Shaping a nanobody against an Asgard single-stranded DNA binding protein

How does a binder grip a surface where charged and polar side chains surround a few leucines? Covering nonpolar atoms generally helps, but burying a charge costs energy unless a partner replaces the lost water. That is the problem at this helix, loop and strand of the target, an Ssb-like OB fold domain-containing protein from the Asgard group. All structures and binding effects here are computed rather than measured, and may be mistaken.

Target: MKIIDLKADMRNVDVRFRVIEKGEIRVIESRDGKELNLAEVEVGDGTGRIFLTLWDQSIELLENEDLGEVKNGFIKVVRNELRLNIGKYGELSKLEEDEDIPPSGKIPNNFPKPPEDYRPPFNKKQRKRY

Starting nanobody: EVQLLESGGGLVQPGGSLRLSCAASGRTANIVYTGWFRQAPGKGREFVATILVVTETTYYGDSVKGRFTISRDNSKNTAYLQMNSLRAEDTAVYYCAAHKSYTLEPPDESRYKYWGQGTQVTVSS

In silico complex, binder last:
Amino acid sequence: MKIIDLKADMRNVDVRFRVIEKGEIRVIESRDGKELNLAEVEVGDGTGRIFLTLWDQSIELLENEDLGEVKNGFIKVVRNELRLNIGKYGELSKLEEDEDIPPSGKIPNNFPKPPEDYRPPFNKKQRKRY
Amino acid sequence: EVQLLESGGGLVQPGGSLRLSCAASGRTANIVYTGWFRQAPGKGREFVATILVVTETTYYGDSVKGRFTISRDNSKNTAYLQMNSLRAEDTAVYYCAAHKSYTLEPPDESRYKYWGQGTQVTVSS
Repeated sequence: MKIIDLKADMRNVDVRFRVIEKGEIRVIESRDGKELNLAEVEVGDGTGRIFLTLWDQSIELLENEDLGEVKNGFIKVVRNELRLNIGKYGELSKLEEDEDIPPSGKIPNNFPKPPEDYRPPFNKKQRKRY
Repeated sequence: EVQLLESGGGLVQPGGSLRLSCAASGRTANIVYTGWFRQAPGKGREFVATILVVTETTYYGDSVKGRFTISRDNSKNTAYLQMNSLRAEDTAVYYCAAHKSYTLEPPDESRYKYWGQGTQVTVSS
């Protein structure tokens, strides 16, 4: 599916993209005291841009201008912005080529947005289980 | 598009050591996991070890942990399995396998798309 068509709380998301800019790695402490590495990665296709949230080892898979693909990912709303996530059951891969994805300089600066009246789900969806 | 070639199998006495190699060729740039599985006669294929290429993070099956070590030479696109303290139950055909997707947990056998033809390891008892 295309990045501009992504919507709040979507599951089973399959997208291909180019990495525009890999953000700085931040260290986050989980509730049980473990350190987790986080990076927000700006990615895009011919239709628009979204931030991809990467954790730990997955951060190292892609560099700026790489082509990538998320399969079976999901969309989370964070501070009124859409975030693409891999999750427990999703996959991230590096692609060698994709004719439909332009270089980062030609990717539209157009982010899909949550509805103006967005509310988190009543019983917040859990991340995919083991 | 990816070819895997195992080498280093053979006959060894209990307590001995062997080093297996898995050379990858073809479109190797996007390999994410390279690993080893084994199949003893009359049994299903068993996970042995895998390595996440980009970080060199390693994972082992319970039956080999502490005795086997997986490693990688990135310049040669080659993974190695150092097998120490070999036992009769380690007798099997050892297969190299590769997978091109990152997952939170190492992929199970069904996810590996590329496989070598196998190399025989025999531990005489």

Numbering is sequential along each chain, not by an antibody scheme. Residues belong to the nanobody unless marked as the target's. Each mutant is built on and compared with the current lead, initially the starting nanobody.

1. What does R27H+S101V+R111K do? Prediction: Modelled binding gets weaker. R27 in CDR1 and R111 in CDR3 form salt bridges with target E96 and E91 respectively, which their shorter replacements do not maintain. V101 still touches target E91 but lacks serine's hydrogen bond, and Y102 loses contact with target Q57.

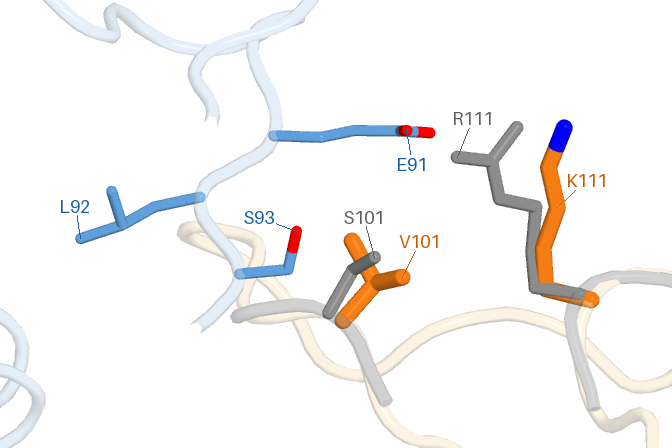
S101V+R111K near target E91, with old side chains gray, new ones orange and target residues blue. In every panel, a dashed line is a polar contact in that particular model; the text goes by what most predictions agree on, which may be fewer bonds.

2. How does S101Y+L104Q+R111N fare? Prediction: It is computed to be strongly unfavorable. These CDR3 changes replace both polar partners of target E91 and the leucine resting on target K88. No reliable pose emerges, so the cause is uncertain.

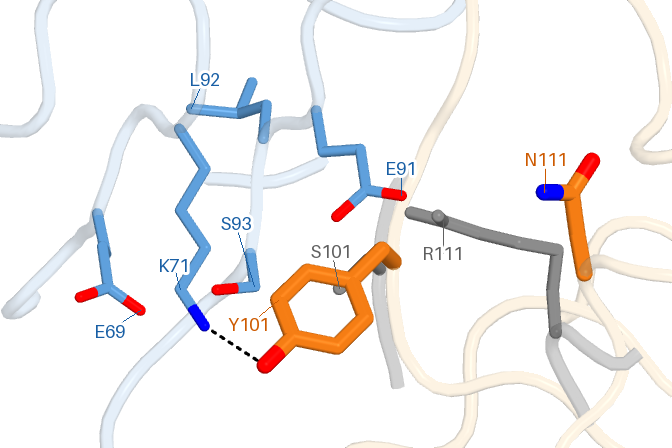
S101Y+R111N near target E69, K71 and E91.

3. What follows from V32M+V54E+Y102F+R111N? Prediction: The modelled interaction gets much weaker, and placement is uncertain. In the current lead, V32, V54 and Y102 cover the target helix at L61, E60 and Q57/S58 respectively. E54 may repel target E60, while N111 cannot form a salt bridge.

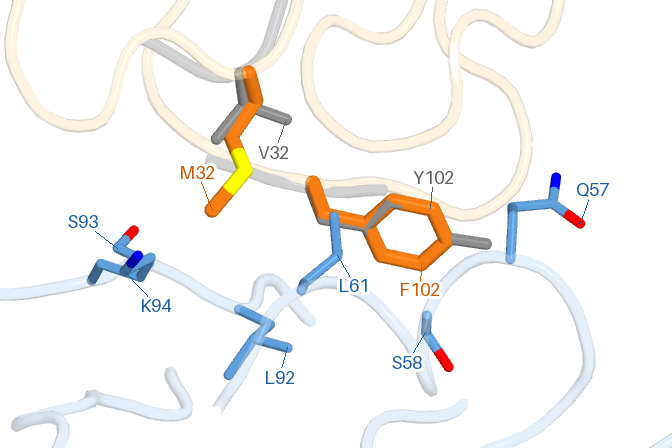
Y102F+V32M near target Q57, S58, L61 and L92.

4. What about K100S+S101L+Y102T+E105M? Prediction: Binding is expected to diminish sharply, with no dependable pose. K100 and E105 have little target contact, whereas S101 bonds to target E91 and Y102 lies against target Q57, S58 and L92. Threonine may be too small to replace that ring.

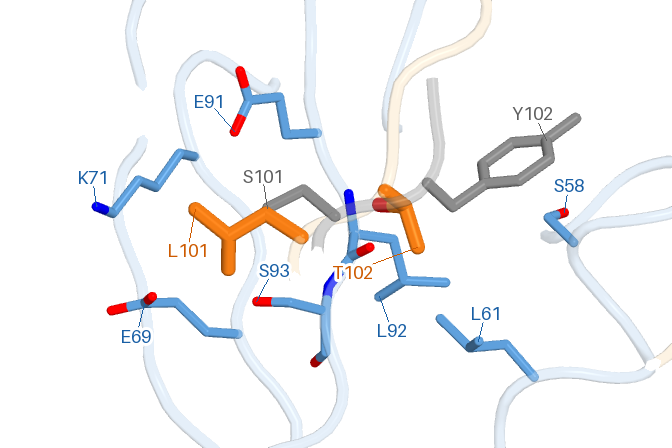
Y102T+S101L laid onto the earlier design's pose, near target S58, E91 and L92.

5. How does R27H+N30Y+L104D+R111W compare? Prediction: It is computed to be far less favorable. Both salt-bridging arginines go, as does N30, which hydrogen-bonds to the backbone of target K94. Losing these anchors may explain why no trustworthy pose is found.

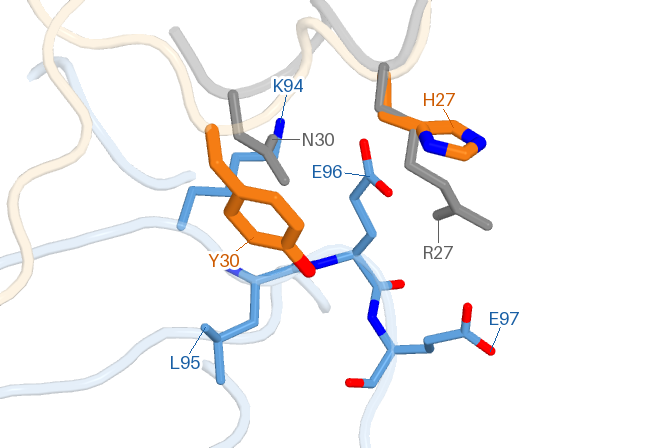
N30Y+R27H laid onto the earlier design's pose, near target K94 and E96.

6. What happens with A29S+N30L+K100E+P107G? Prediction: It is expected to boost binding greatly and becomes the current lead. In CDR1, where A29 only grazes target E96, the hydroxyl of S29 hydrogen-bonds to it. L30 gives up asparagine's hydrogen bond but rests on target K94 and E96, plausibly along their nonpolar stems. E100, like lysine, merely brushes target S93, and position 107 still has no stable contact. No single change can be credited.

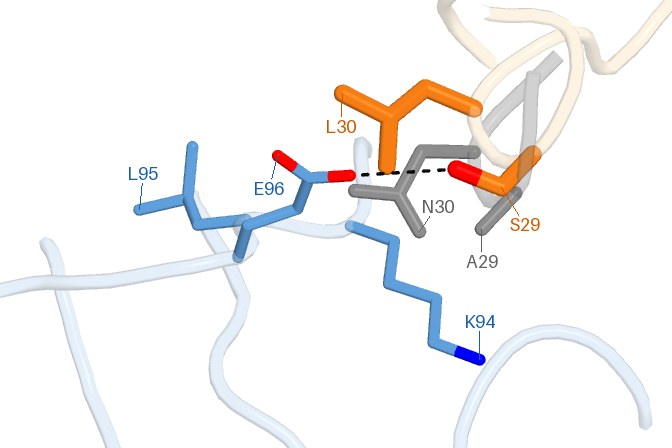
N30L+A29S near target K94, L95 and E96.

7. What is the effect of Y102L+L104F+R111Y? Prediction: Modelled binding weakens greatly. L102 keeps the backbone hydrogen bond with target L92 but no longer packs against it, and Y111 touches target E91 without a salt bridge. T55 loses target Q57. New contacts, F104 with target G87 and L30 with target L95, apparently cannot compensate.

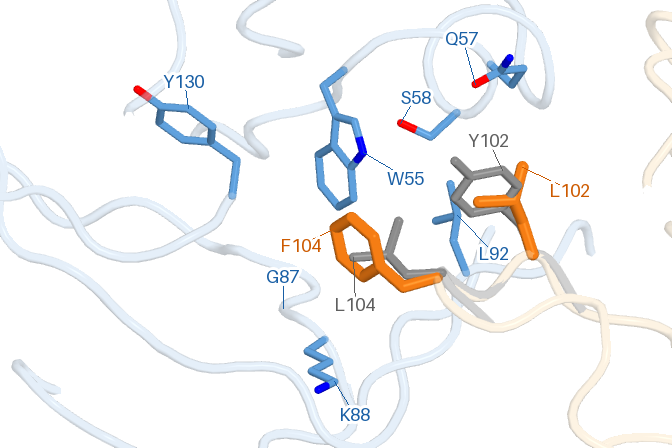
Y102L+L104F near target Q57, S58, G87, K88 and L92.

8. Where does S29R+S101A+E105G+G107R stand? Prediction: It is computed to be unfavorable. R29 loses the hydrogen bond to target E96 and brings positive charge near target K94. A101 touches target E91 without bonding to it, while G105 and R107 make no lasting contact. Repulsion and lost bonds may both contribute.

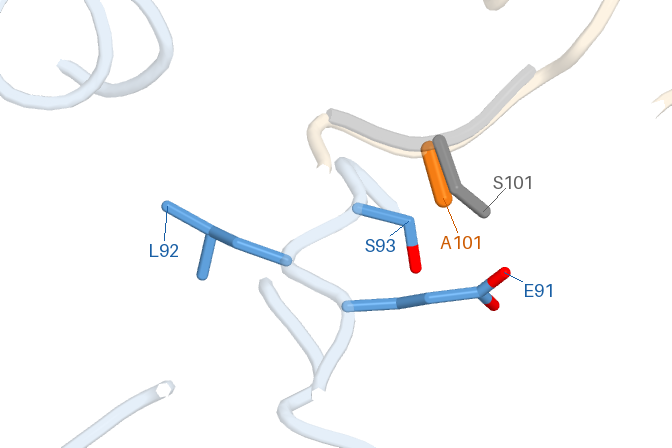
S101A near target E91, L92 and S93.

9. How does Y59L+E100D+S101T+R111Y affect binding? Prediction: The computed interaction is much weaker and lacks a credible pose. Y59 and E100 only skim the target, and threonine retains a hydroxyl, so losing the R111 salt bridge to target E91 is a plausible cause.

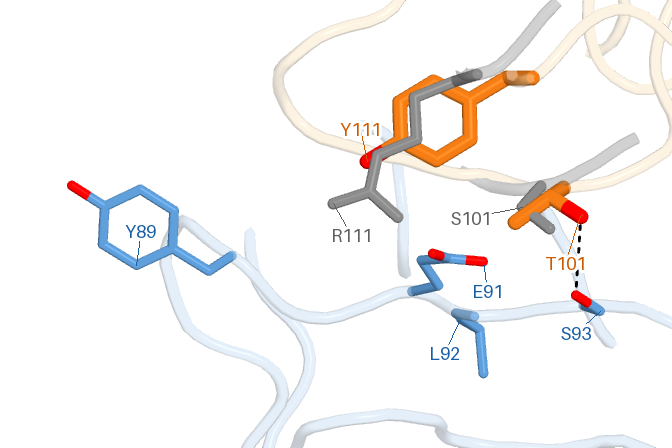
S101T+R111Y near target Y89 and E91.

10. What comes of V32L+Y102P+T103H? Prediction: A large loss of binding is expected, and the pose is unresolved. V32 and T103 originally touch target L61 and E91. Proline lacks both an aromatic ring and a backbone NH, so it probably disturbs the pairing with target L92.

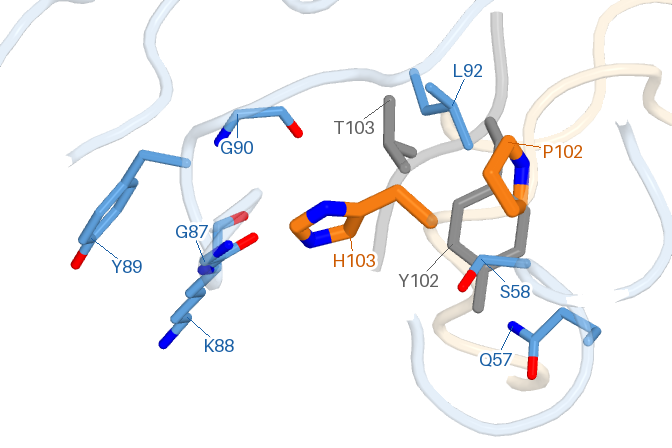
Y102P+T103H near target S58, G90 and L92.

11. How does E100Y+Y102D+L104Q perform? Prediction: It is computed to be highly unfavorable, without a convincing pose. Besides enlarging a residue that skims target S93, it puts charge where tyrosine meets target L92 and an amide where leucine meets target K88. Both groups may be costly to bury.

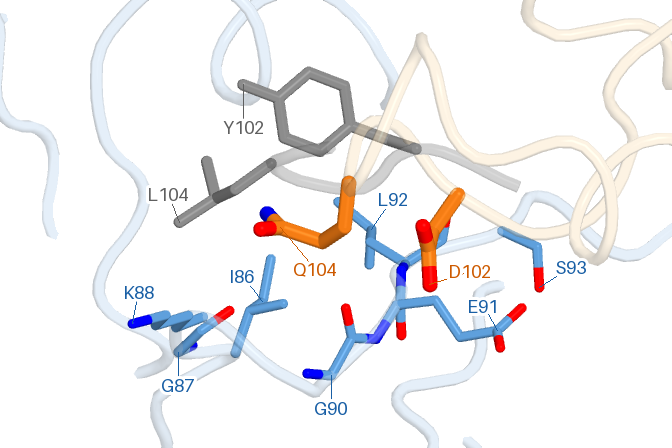
Y102D+L104Q laid onto the earlier design's pose, near target K88, E91 and L92.

12. What does L30K+T57S+H99N+L104W bring? Prediction: The modelled interaction gets far weaker. K30 keeps contact with target E96 but loses target K94, perhaps through repulsion. W104 retains target K88, adding target W55 and a hydrogen bond to the target G87 backbone. Positions 57 and 99 stay peripheral. These contacts do not explain so large a loss.

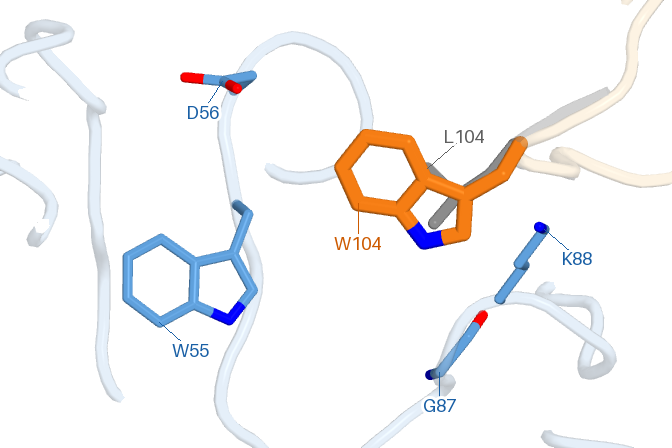
L104W near target W55, G87 and K88.

13. And L30N+H99T+S101A+Y102F? Prediction: Computed binding is essentially unchanged, and the current lead stays. F102 keeps its packing and backbone bond with target L92 and trades target Q57 for L61, suggesting that tyrosine's hydroxyl is dispensable. N30 loosens from target K94 and E96, and target E91 loses its S101 bond and T103 contact. New contacts from L104, E105 and R111 to the target loop at G87 and K88 may offset this.

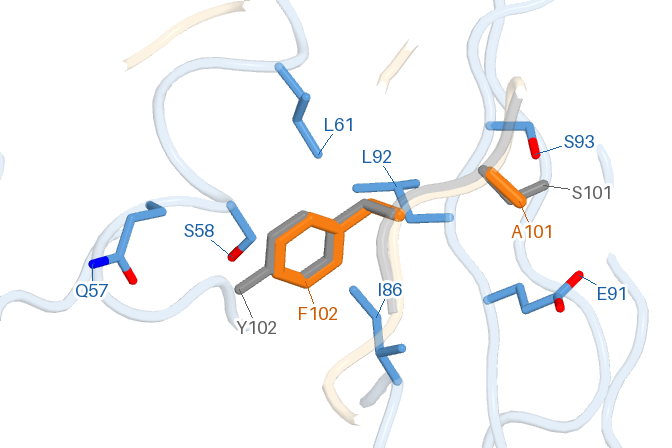
Y102F+S101A near target S58, L61, E91 and L92.

14. What results from S101A+Y102V+L104N? Prediction: Binding is expected to diminish greatly, with no secure placement. Since mutant 13 accommodates A101, the likelier causes are losing the ring against target L92 and the leucine against target K88.

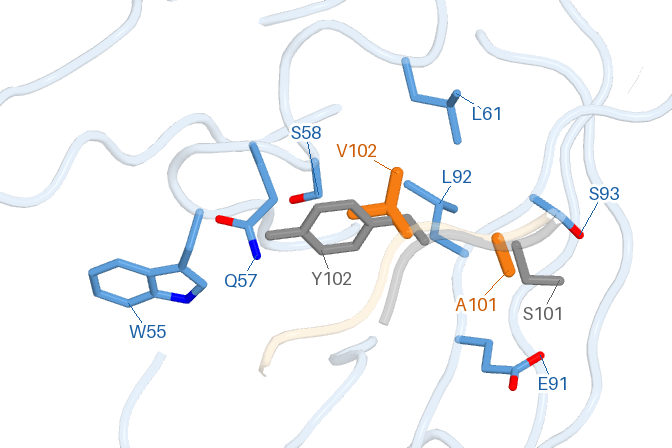
Y102V+S101A near target S58, E91 and L92.

15. How does H99T+S101A+E105L turn out? Prediction: The modelled interaction gets stronger, making this the current lead. Where E105 only grazes target K88, L105 lies against target Y89, a suitable nonpolar partner. A101 touches target E91 without the hydrogen bond, T103 eases away from it, and E100 gains a backbone hydrogen bond to target S93. Position 99 still has no stable contact. L105 plausibly helps, though no mutant isolates it.

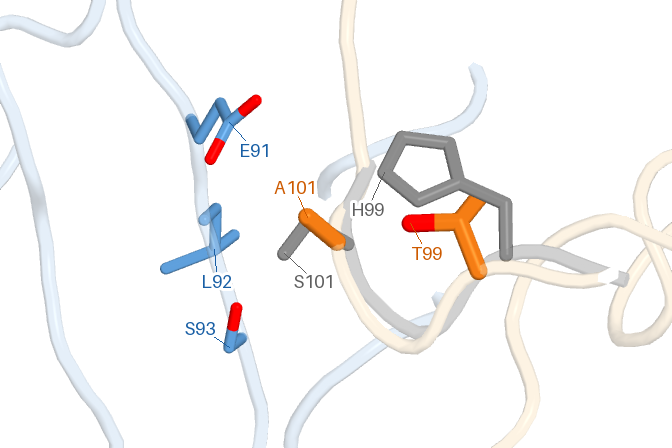
S101A+H99T near target E91, L92 and S93.

16. What does E100M+A101E+T103G+L104D do? Prediction: It is computed to be very unfavorable. Replacing alanine with E101 sets a negative charge beside target E91, probably repelling it. M100 keeps the backbone bond to target S93, G103 stays marginal and D104 still touches target K88, but L105 loses target Y89.

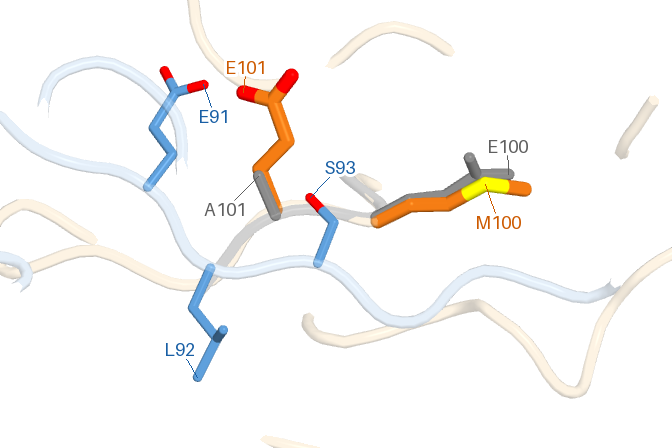
A101E+E100M near target E91, L92 and S93.

17. How does S29R+L104N+L105G fare? Prediction: It is expected to diminish binding. R29 turns the hydrogen bond with target E96 into a salt bridge, N104 bonds to the target G87 backbone, and T57 meets target Q57. However, the leucine contacts with target K88 and Y89 disappear, suggesting that this packing is worth more than the gains.

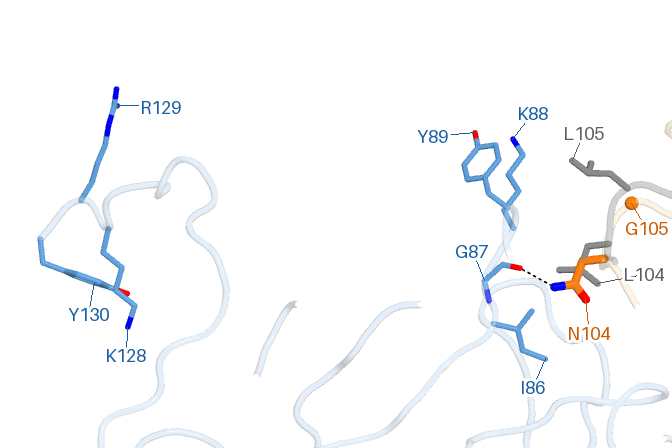
L104N+L105G near target G87, K88 and Y89.

The best design is mutant 15, which carries A29S+N30L+H99T+K100E+S101A+E105L+P107G and is predicted to bind far better than the start.

Final nanobody: EVQLLESGGGLVQPGGSLRLSCAASGRTSLIVYTGWFRQAPGKGREFVATILVVTETTYYGDSVKGRFTISRDNSKNTAYLQMNSLRAEDTAVYYCAATEAYTLLPGDESRYKYWGQGTQVTVSS

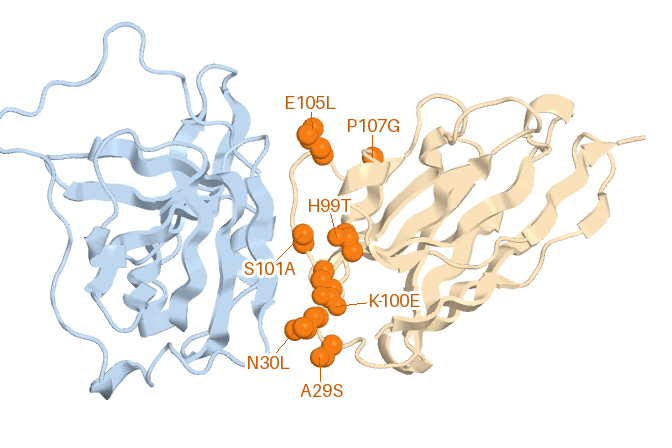
The final complex, with the target pale blue, the nanobody pale orange and side chains that differ from the start as orange spheres.

The predictions favor a CDR3 that pairs its backbone with the target strand and places an aromatic ring at 102, between the target helix and L92. Around it, they favor a small, neutral residue at 101, leucines at 104 and 105 against target K88 and Y89, and R111 bridging to target E91. In CDR1, R27 and S29 supply polar partners for target E96, while L30 covers target K94 and E96. V32, L52, V54 and T55 line the target helix, though their alternatives are little explored.

Because every mutant combines changes, these preferences are inferences. The predictions argue against losing the ring at 102, replacing R111, putting bulk or negative charge at 101, and exchanging L104 for a polar or aromatic residue, even one that adds contacts.